# Editing an antibody Fv against a bacterial cupin domain protein

The target was a bacterial cupin domain protein: MSHSGEGARRFSAKEVEGWQNLGDHGIRIGPVITKEEGGPLSAYYARFDRGEVATLPAPYEEVWVVVSGAMTLRTPDRIVTAGPGDLLHVPEHSPGELRAEEDTELACVSVPAH

The starting Fv, numbered sequentially along each chain, was: VH: QVQLQESGPGLVKPSETLSLTCTVSGFSISSGWLHWVRQAPGKGLEWLGVIWNKVETTYNTPFTSRLTISVDTSKNQFSLKLSSVTAADTAVYYCAREDSEGDVHWGQGTLVTVSS VL: EIVLTQSPDFQSVTPKEKVTITCRASQSIEGLLHWYQQKPDQSPKLLIKHASELVSGIPSRFSGSGSGTDFTLTINSLEAEDAATYYCQQVVNAPYTFGQGTKLEIK

Backbone model:
Amino acid sequence: MSHSGEGARRFSAKEVEGWQNLGDHGIRIGPVITKEEGGPLSAYYARFDRGEVATLPAPYEEVWVVVSGAMTLRTPDRIVTAGPGDLLHVPEHSPGELRAEEDTELACVSVPAH
Amino acid sequence: QVQLQESGPGLVKPSETLSLTCTVSGFSISSGWLHWVRQAPGKGLEWLGVIWNKVETTYNTPFTSRLTISVDTSKNQFSLKLSSVTAADTAVYYCAREDSEGDVHWGQGTLVTVSS
Amino acid sequence: EIVLTQSPDFQSVTPKEKVTITCRASQSIEGLLHWYQQKPDQSPKLLIKHASELVSGIPSRFSGSGSGTDFTLTINSLEAEDAATYYCQQVVNAPYTFGQGTKLEIK
Repeated sequence: MSHSGEGARRFSAKEVEGWQNLGDHGIRIGPVITKEEGGPLSAYYARFDRGEVATLPAPYEEVWVVVSGAMTLRTPDRIVTAGPGDLLHVPEHSPGELRAEEDTELACVSVPAH
Repeated sequence: QVQLQESGPGLVKPSETLSLTCTVSGFSISSGWLHWVRQAPGKGLEWLGVIWNKVETTYNTPFTSRLTISVDTSKNQFSLKLSSVTAADTAVYYCAREDSEGDVHWGQGTLVTVSS
Repeated sequence: EIVLTQSPDFQSVTPKEKVTITCRASQSIEGLLHWYQQKPDQSPKLLIKHASELVSGIPSRFSGSGSGTDFTLTINSLEAEDAATYYCQQVVNAPYTFGQGTKLEIK
């Protein structure tokens, strides 16, 4: 999504320079659009080692695109599985766990920016 | 290792509230999926509900108006309250914990009889 | 609600035989099914998670298969200690229902 007059941009996980560890280094986040740009959304890449879990809820709504690997979203009332090419939609404040069933790479967009 | 143990009165009068506590060790009560399941004498297993992250619950449909599951982190316990009981609620009650890998550990079970 | 129907309800079996128990779901549950063993006066014991994953410490004579709506628990060479009631449970959608059970007895 374009903000003001900056125009369209392309991002690639291969070009991410600032991977950030989440927890014990088994989950890495590569931000490419952040709230510092002043726009309404964030975008980032994520890499989960097999068996790693991210805990929900988050104070934002998000879509995770599975680029490779396999993810399970577990909530109190259901389990949703996703493989390459699938989207996981996670509404704001949704409870649950995101678990990588194998080494997994994701692209994510979230609203509002964070 | 992970251990769960149910406790509470074995006899409850009709129309009163059945109250049970599950004491856990070997993990934080704040982690995992904490279930209650019951089994009437000679019958099969009936899932009652789950609590996750101390406050997030889902209950089996017939019990939504009568069942409350809650956590007391200071005692490393979670509890079941079932109101307005009848003889049909006589059962062995089990607590269970399911981790993120899908492994499940069960308590020993406790028989609750609903009788005058 | 997802209904799980097991077959058979009861089976009398001879040691060393291969035993097959089935579980049919009323709608697809993908591979999200657990198998439990319950002996008299004991709590259920998880044998197989996610249709086919053998739980650590469970003998290799137990195996599980299936996806979608049709699932099978197999005991390849029955031992006397396997006399028990077996339950399937779906873990896709609440309520997380169990099958009605299959009781195995030794002849």

Every structure and outcome here is a computed prediction, not an experimental measurement.

## The VH loops around target R74, P76 and P95

In the VH E56->R variant, predicted recognition of the target was far poorer than in the starting design, which remained the incumbent. The glutamate had rested against target P95, and with arginine the complex could not be modelled reliably. The longer side chain or its positive charge may have been unwelcome there.

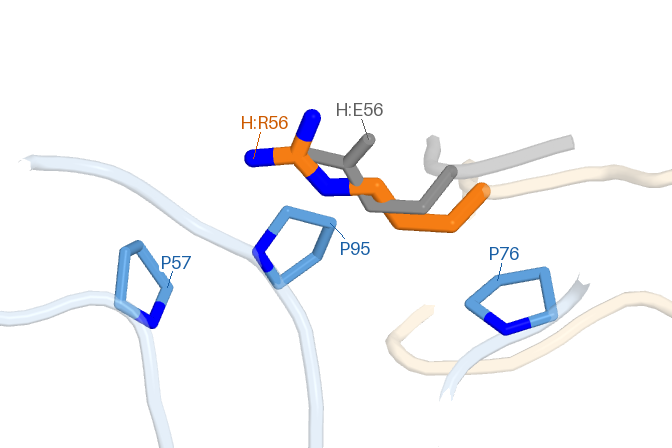
VH E56->R near target P57, P76 and P95, with the old side chain in gray, the new one in orange and target residues in blue. These views use one predicted model apiece and draw its polar contacts as dashes; the description keeps to bonds found in a majority of the models.

Predicted binding by the VH E98->F variant trailed far behind that of the incumbent. This CDR-H3 glutamate had formed a salt bridge with target R74, and the variant had no dependable binding geometry. Phenylalanine cannot balance an arginine's charge, so the lost pairing was a likely cause.

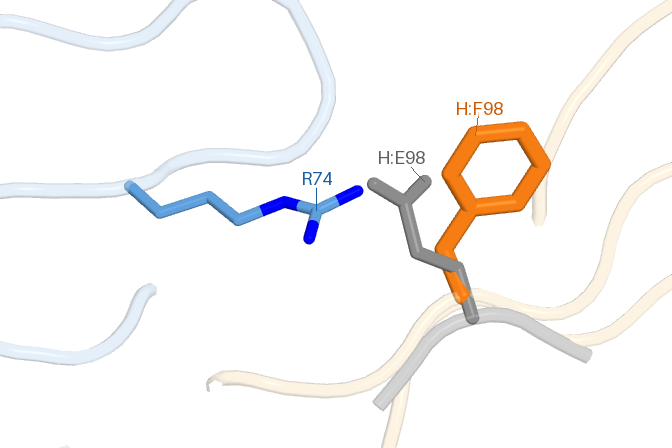
VH E98->F beside target R74, with the variant laid onto the incumbent's pose.

There was reason to expect that VH T58->V made binding neither stronger nor weaker. Valine, shaped much like threonine, kept the contacts with target loop residues P76 and D77, although VH W33 lost its hydrogen bond to target E97. The threonine hydroxyl seemed dispensable, but the edit was not kept.

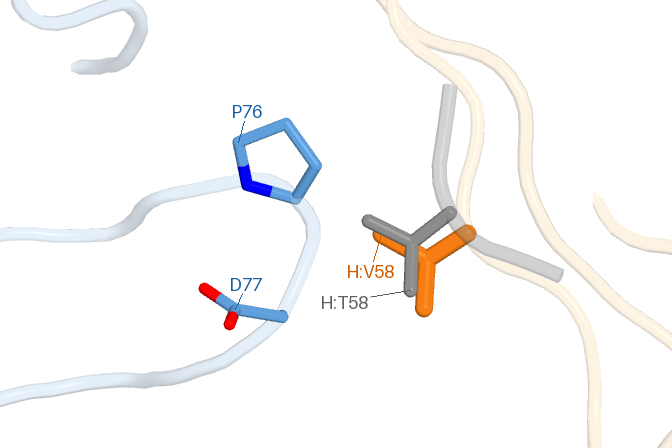
VH T58->V beside target P76 and D77.

The change was VH E56->L + VL N93->Y, and the modelled hold on the target was neither tighter nor looser. Leucine still lay against target P95, while tyrosine settled against target R78, which the asparagine had only grazed. Elsewhere, VH W33 and VH W52 lost their contacts with target E97. An acid at VH 56 appeared inessential, though gains and losses may have cancelled, and neither edit was retained.

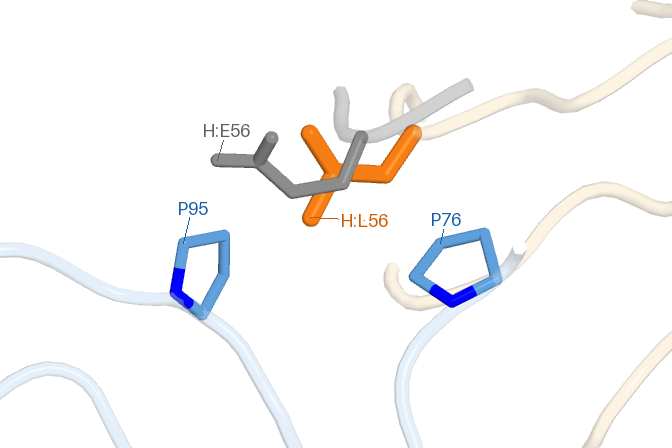
The VH E56->L edit of the pair, with target P76 and P95.

Relative to the incumbent, VH T58->I was predicted to strongly disfavor complex formation. Threonine had fitted against target P76 and D77, but isoleucine yielded no trustworthy pose. Since valine had been tolerated and isoleucine is only one carbon larger, space here was probably tight.

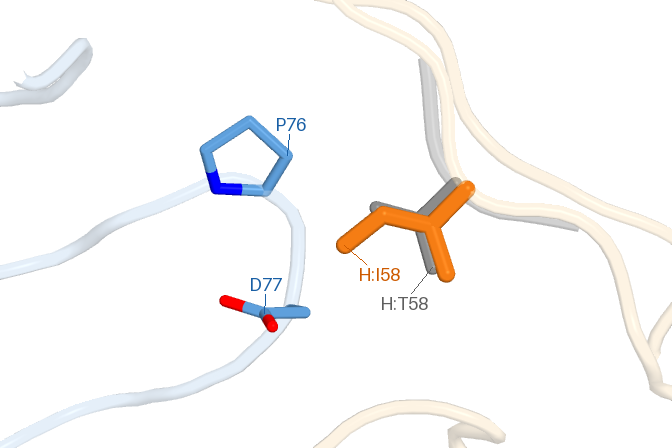
VH T58->I superimposed on the incumbent's pose, with target P76 and D77.

## The tryptophans of CDR-H1 and CDR-H2

In the VH W33->H variant, computed recognition was far poorer than in the incumbent. The tryptophan had spread across target R74, T75, P76 and E97 and donated a hydrogen bond to that glutamate. With histidine, the antibody's placement became uncertain. Histidine can also donate a hydrogen bond, but its smaller ring probably could not span the same surface.

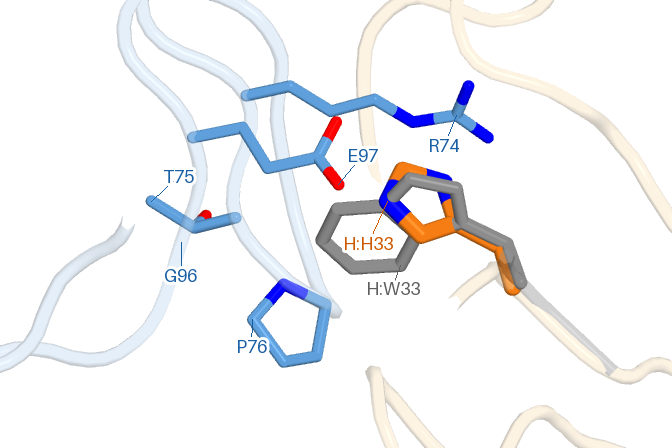
VH W33->H laid onto the incumbent's pose, with target R74, T75, P76, G96 and E97.

Modelled binding by the VH W52->L variant fell far short of the incumbent's. The tryptophan had covered target T55, P95, G96 and E97, and no convincing complex emerged with leucine. A flat ring suits the exposed backbone around a glycine, which a smaller, branched side chain would presumably cover poorly.

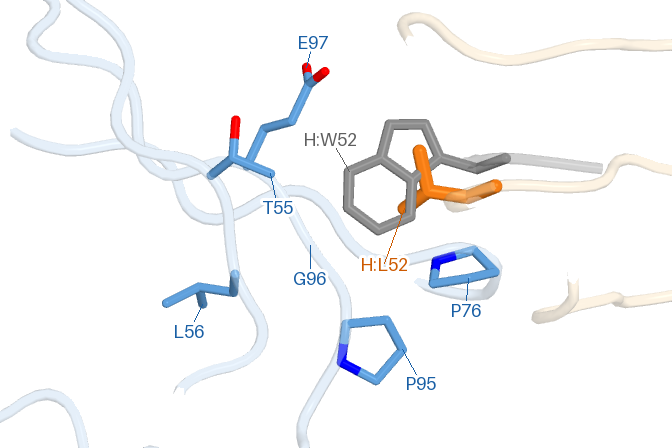
VH W52->L among target T55, L56, P76, P95, G96 and E97.

## Around the strands bearing target R78, T81 and R99

VL N93->Q was expected to make binding neither stronger nor weaker. Asparagine had only brushed target D77 and R78, whereas the longer glutamine leaned on target R78. That added contact brought no evident benefit, and the incumbent stayed.

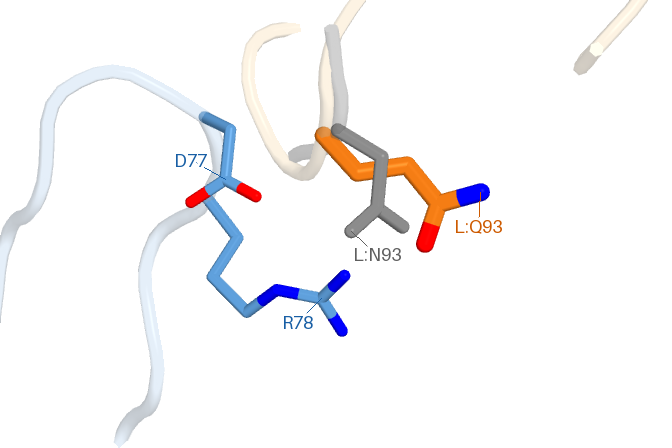
VL N93->Q next to target D77 and R78.

With VH E101->W, the predicted hold on the target was neither tighter nor looser. The glutamate had scarcely reached target R99. Tryptophan lay against that arginine and hydrogen-bonded to the backbone of target G51. These contacts did not explain the lack of gain, and the edit was dropped.

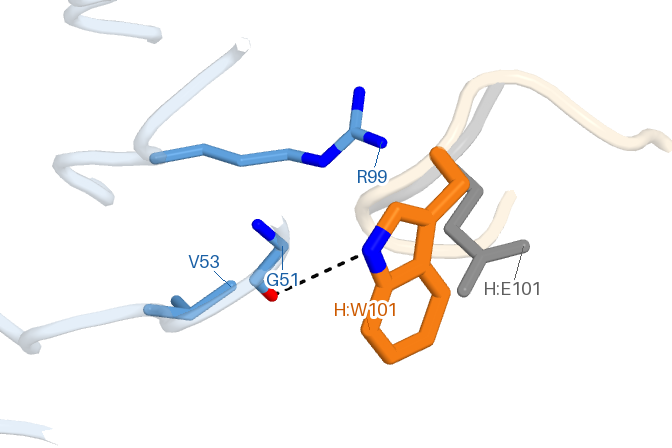
VH E101->W with target G51, V53 and R99.

Relative to the incumbent, VH W33->Y + VL N93->H seemed in the model to strongly disfavor complex formation. No reliable pose remained to show what replaced the tryptophan's contacts around target P76 and E97. The edits were not separated, but the VH edit was the likelier cause, since VH 33 had already proved sensitive and VL 93 had accepted other side chains.

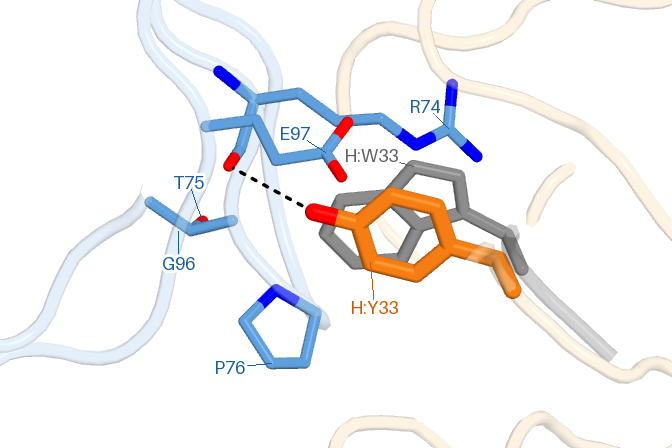
The VH W33->Y edit of the pair, with target R74, T75, P76, G96 and E97.

In the VL G31->Y variant, predicted recognition improved over the incumbent. Glycine had made no lasting contact, whereas tyrosine reached target T81, already the hydrogen-bond partner of VL E30. The ring plausibly extended the surface that CDR-L1 buried along this strand. This variant became the incumbent.

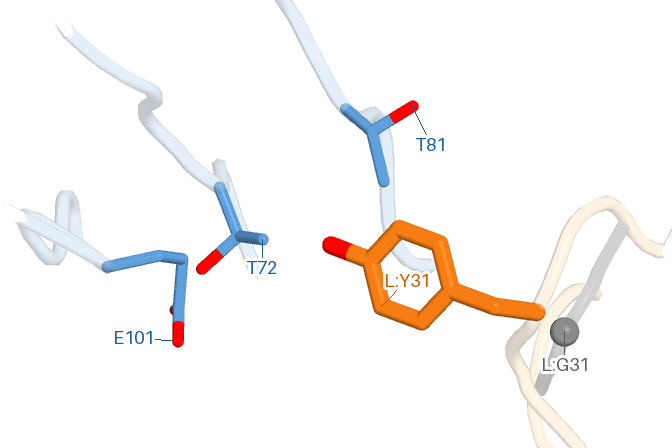
VL G31->Y near target T72, T81 and E101.

Computed binding by the VH S100->Y variant lagged far behind that of the new incumbent. Serine had hydrogen-bonded to target E97 and, through its backbone, to target R99. With tyrosine the binding mode was unresolved, suggesting that a bulky ring could not stand in for a compact hydroxyl at such close range.

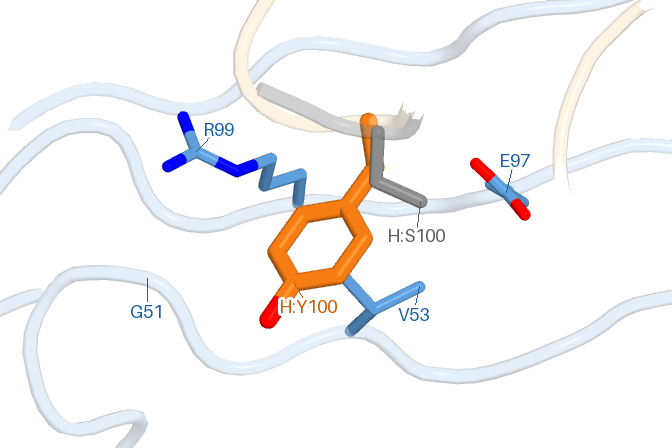
VH S100->Y overlaid on the incumbent's pose, with target G51, V53, E97 and R99.

## The target P95 patch and the stretch from R74 to I79

There was reason to expect that VH W52->F + VL Y31->S made binding weaker. Phenylalanine kept target P95, G96 and E97 but lost target T55, while serine gave up the contact with target T81. New contacts from VH W33 to target G96 and VL V91 to target I79 apparently did not compensate. Either edit, or both, could have been responsible.

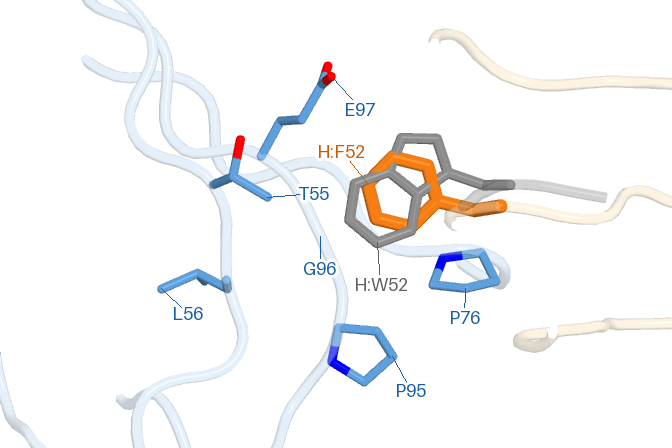
The VH W52->F edit of the pair, among target T55, L56, P76, P95, G96 and E97.

The change was VH H35->D, and the predicted hold on the target was looser. Histidine had made only glancing contact with target R74, and aspartate made no persistent contact despite its complementary charge. The histidine may have helped support neighboring antibody side chains, but the target contacts alone left the loss unexplained.

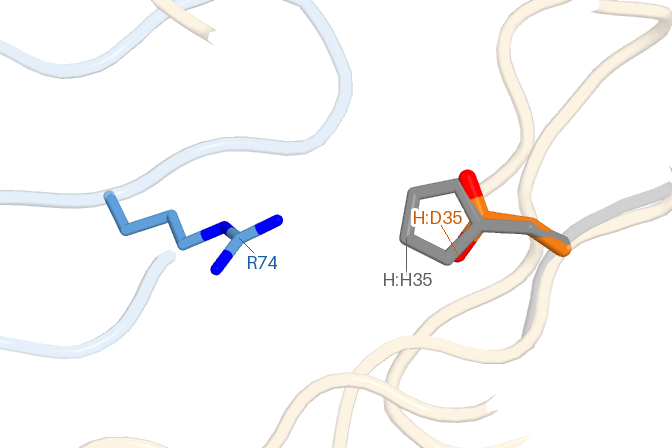
VH H35->D near target R74.

Relative to the incumbent, VH T58->S was predicted to favor complex formation. Serine stayed against target P76 and D77 and added a hydrogen bond to the aspartate, although VL Y96 no longer rested on that residue. With valine neutral and isoleucine very costly, a reasonable reading was that shedding a methyl group let the hydroxyl find a partner in a cramped spot. The edit joined VL Y31 in the incumbent.

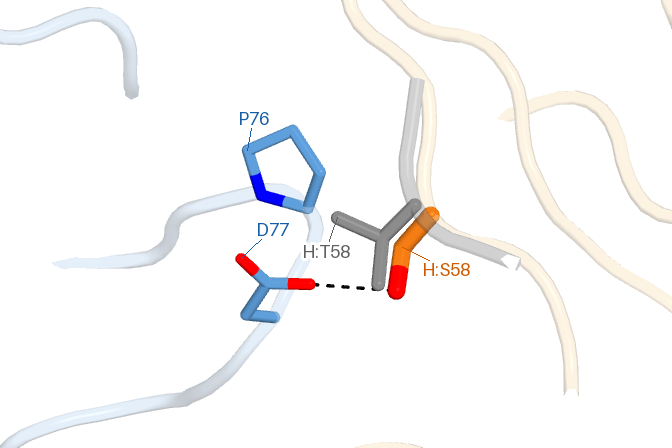
VH T58->S beside target P76 and D77.

In the VH G102->F variant, modelled recognition was about equal to the incumbent's. Where glycine had lacked a stable contact, phenylalanine met target R74 and I79. The VH D99 backbone also gained a hydrogen bond to target R74, and VH E101 a salt bridge to target R99. However, packing was lost between VH W33 and target E97 and between VH E98 and target R74. The exchanges may have offset one another, and glycine stayed.

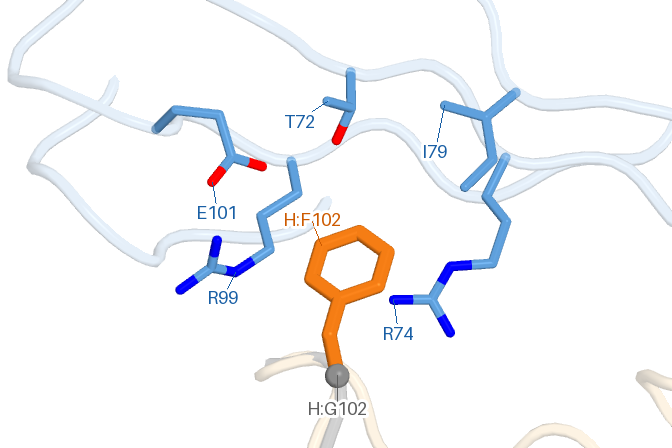
VH G102->F with target T72, R74, I79, R99 and E101.

Predicted binding by the VH V50->L + VL V92->I variant surpassed that of the incumbent, and both edits were kept. Leucine maintained the contact with target P76, and isoleucine preserved the backbone-to-backbone hydrogen bond with target I79. VL Y96 regained its packing against target D77, while VH S58 lost its own but kept the hydrogen bond. Slightly larger hydrophobic side chains may have improved the fit, though neither edit could be credited alone.

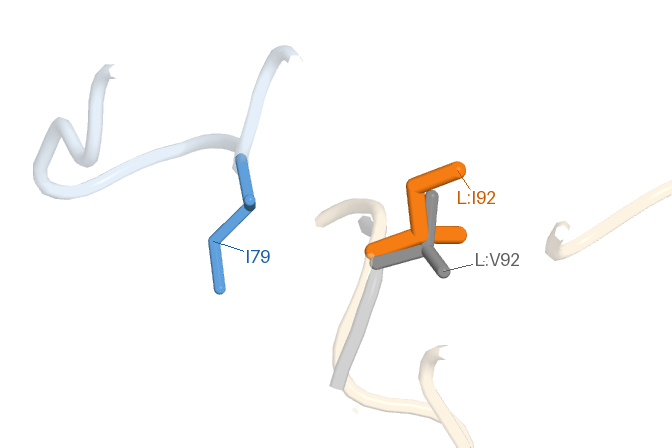
The VL V92->I edit of the pair, beside target I79.

## The whole interface

The best design combined VH V50->L + VH T58->S + VL G31->Y + VL V92->I: VH: QVQLQESGPGLVKPSETLSLTCTVSGFSISSGWLHWVRQAPGKGLEWLGLIWNKVETSYNTPFTSRLTISVDTSKNQFSLKLSSVTAADTAVYYCAREDSEGDVHWGQGTLVTVSS VL: EIVLTQSPDFQSVTPKEKVTITCRASQSIEYLLHWYQQKPDQSPKLLIKHASELVSGIPSRFSGSGSGTDFTLTINSLEAEDAATYYCQQVINAPYTFGQGTKLEIK

It was predicted to bind far better than the starting Fv, with moderate confidence in the modelled interface.

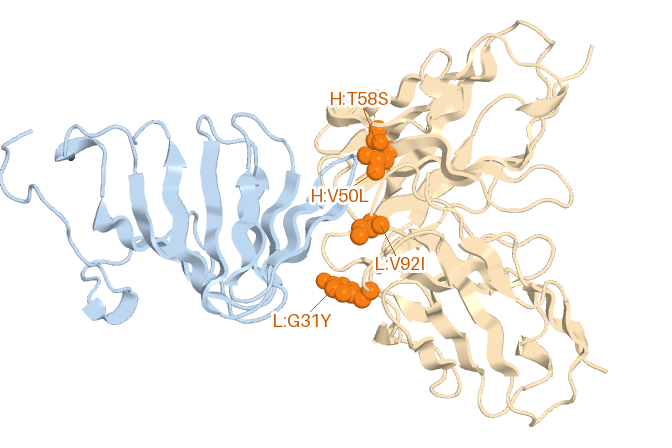
The final complex, with the target in pale blue, the antibody in pale orange and side chains that differ from the start as orange spheres.

The predictions favored a binder that covered the surface around target P76 and P95 to E97 with broad aromatic rings, namely tryptophans at VH 33 and VH 52. They also favored well-placed polar partners: glutamate at VH 98 for target R74, serine at VH 100 for target E97, and serine at VH 58 for target D77.

In VL, the backbones of I92 and A94 paired with those of target I79 and D77. VL Y96 hydrogen-bonded to the target backbone from P76 to R78, VL L32 lay against target I79, and VL E30 bonded to target T81. Predicted gains came from modest additions to this arrangement, including tyrosine at VL 31 and, taken together, leucine at VH 50 and isoleucine at VL 92.

The predictions argued against shrinking either tryptophan, trading the VH 98 acid for a hydrophobic ring, adding bulk at VH 58 or VH 100, and placing arginine at VH 56 or aspartate at VH 35. Larger side chains at VL 93, VH 101 and VH 102 touched more of the target without improving predicted binding, so a new contact alone was not a reason to keep an edit.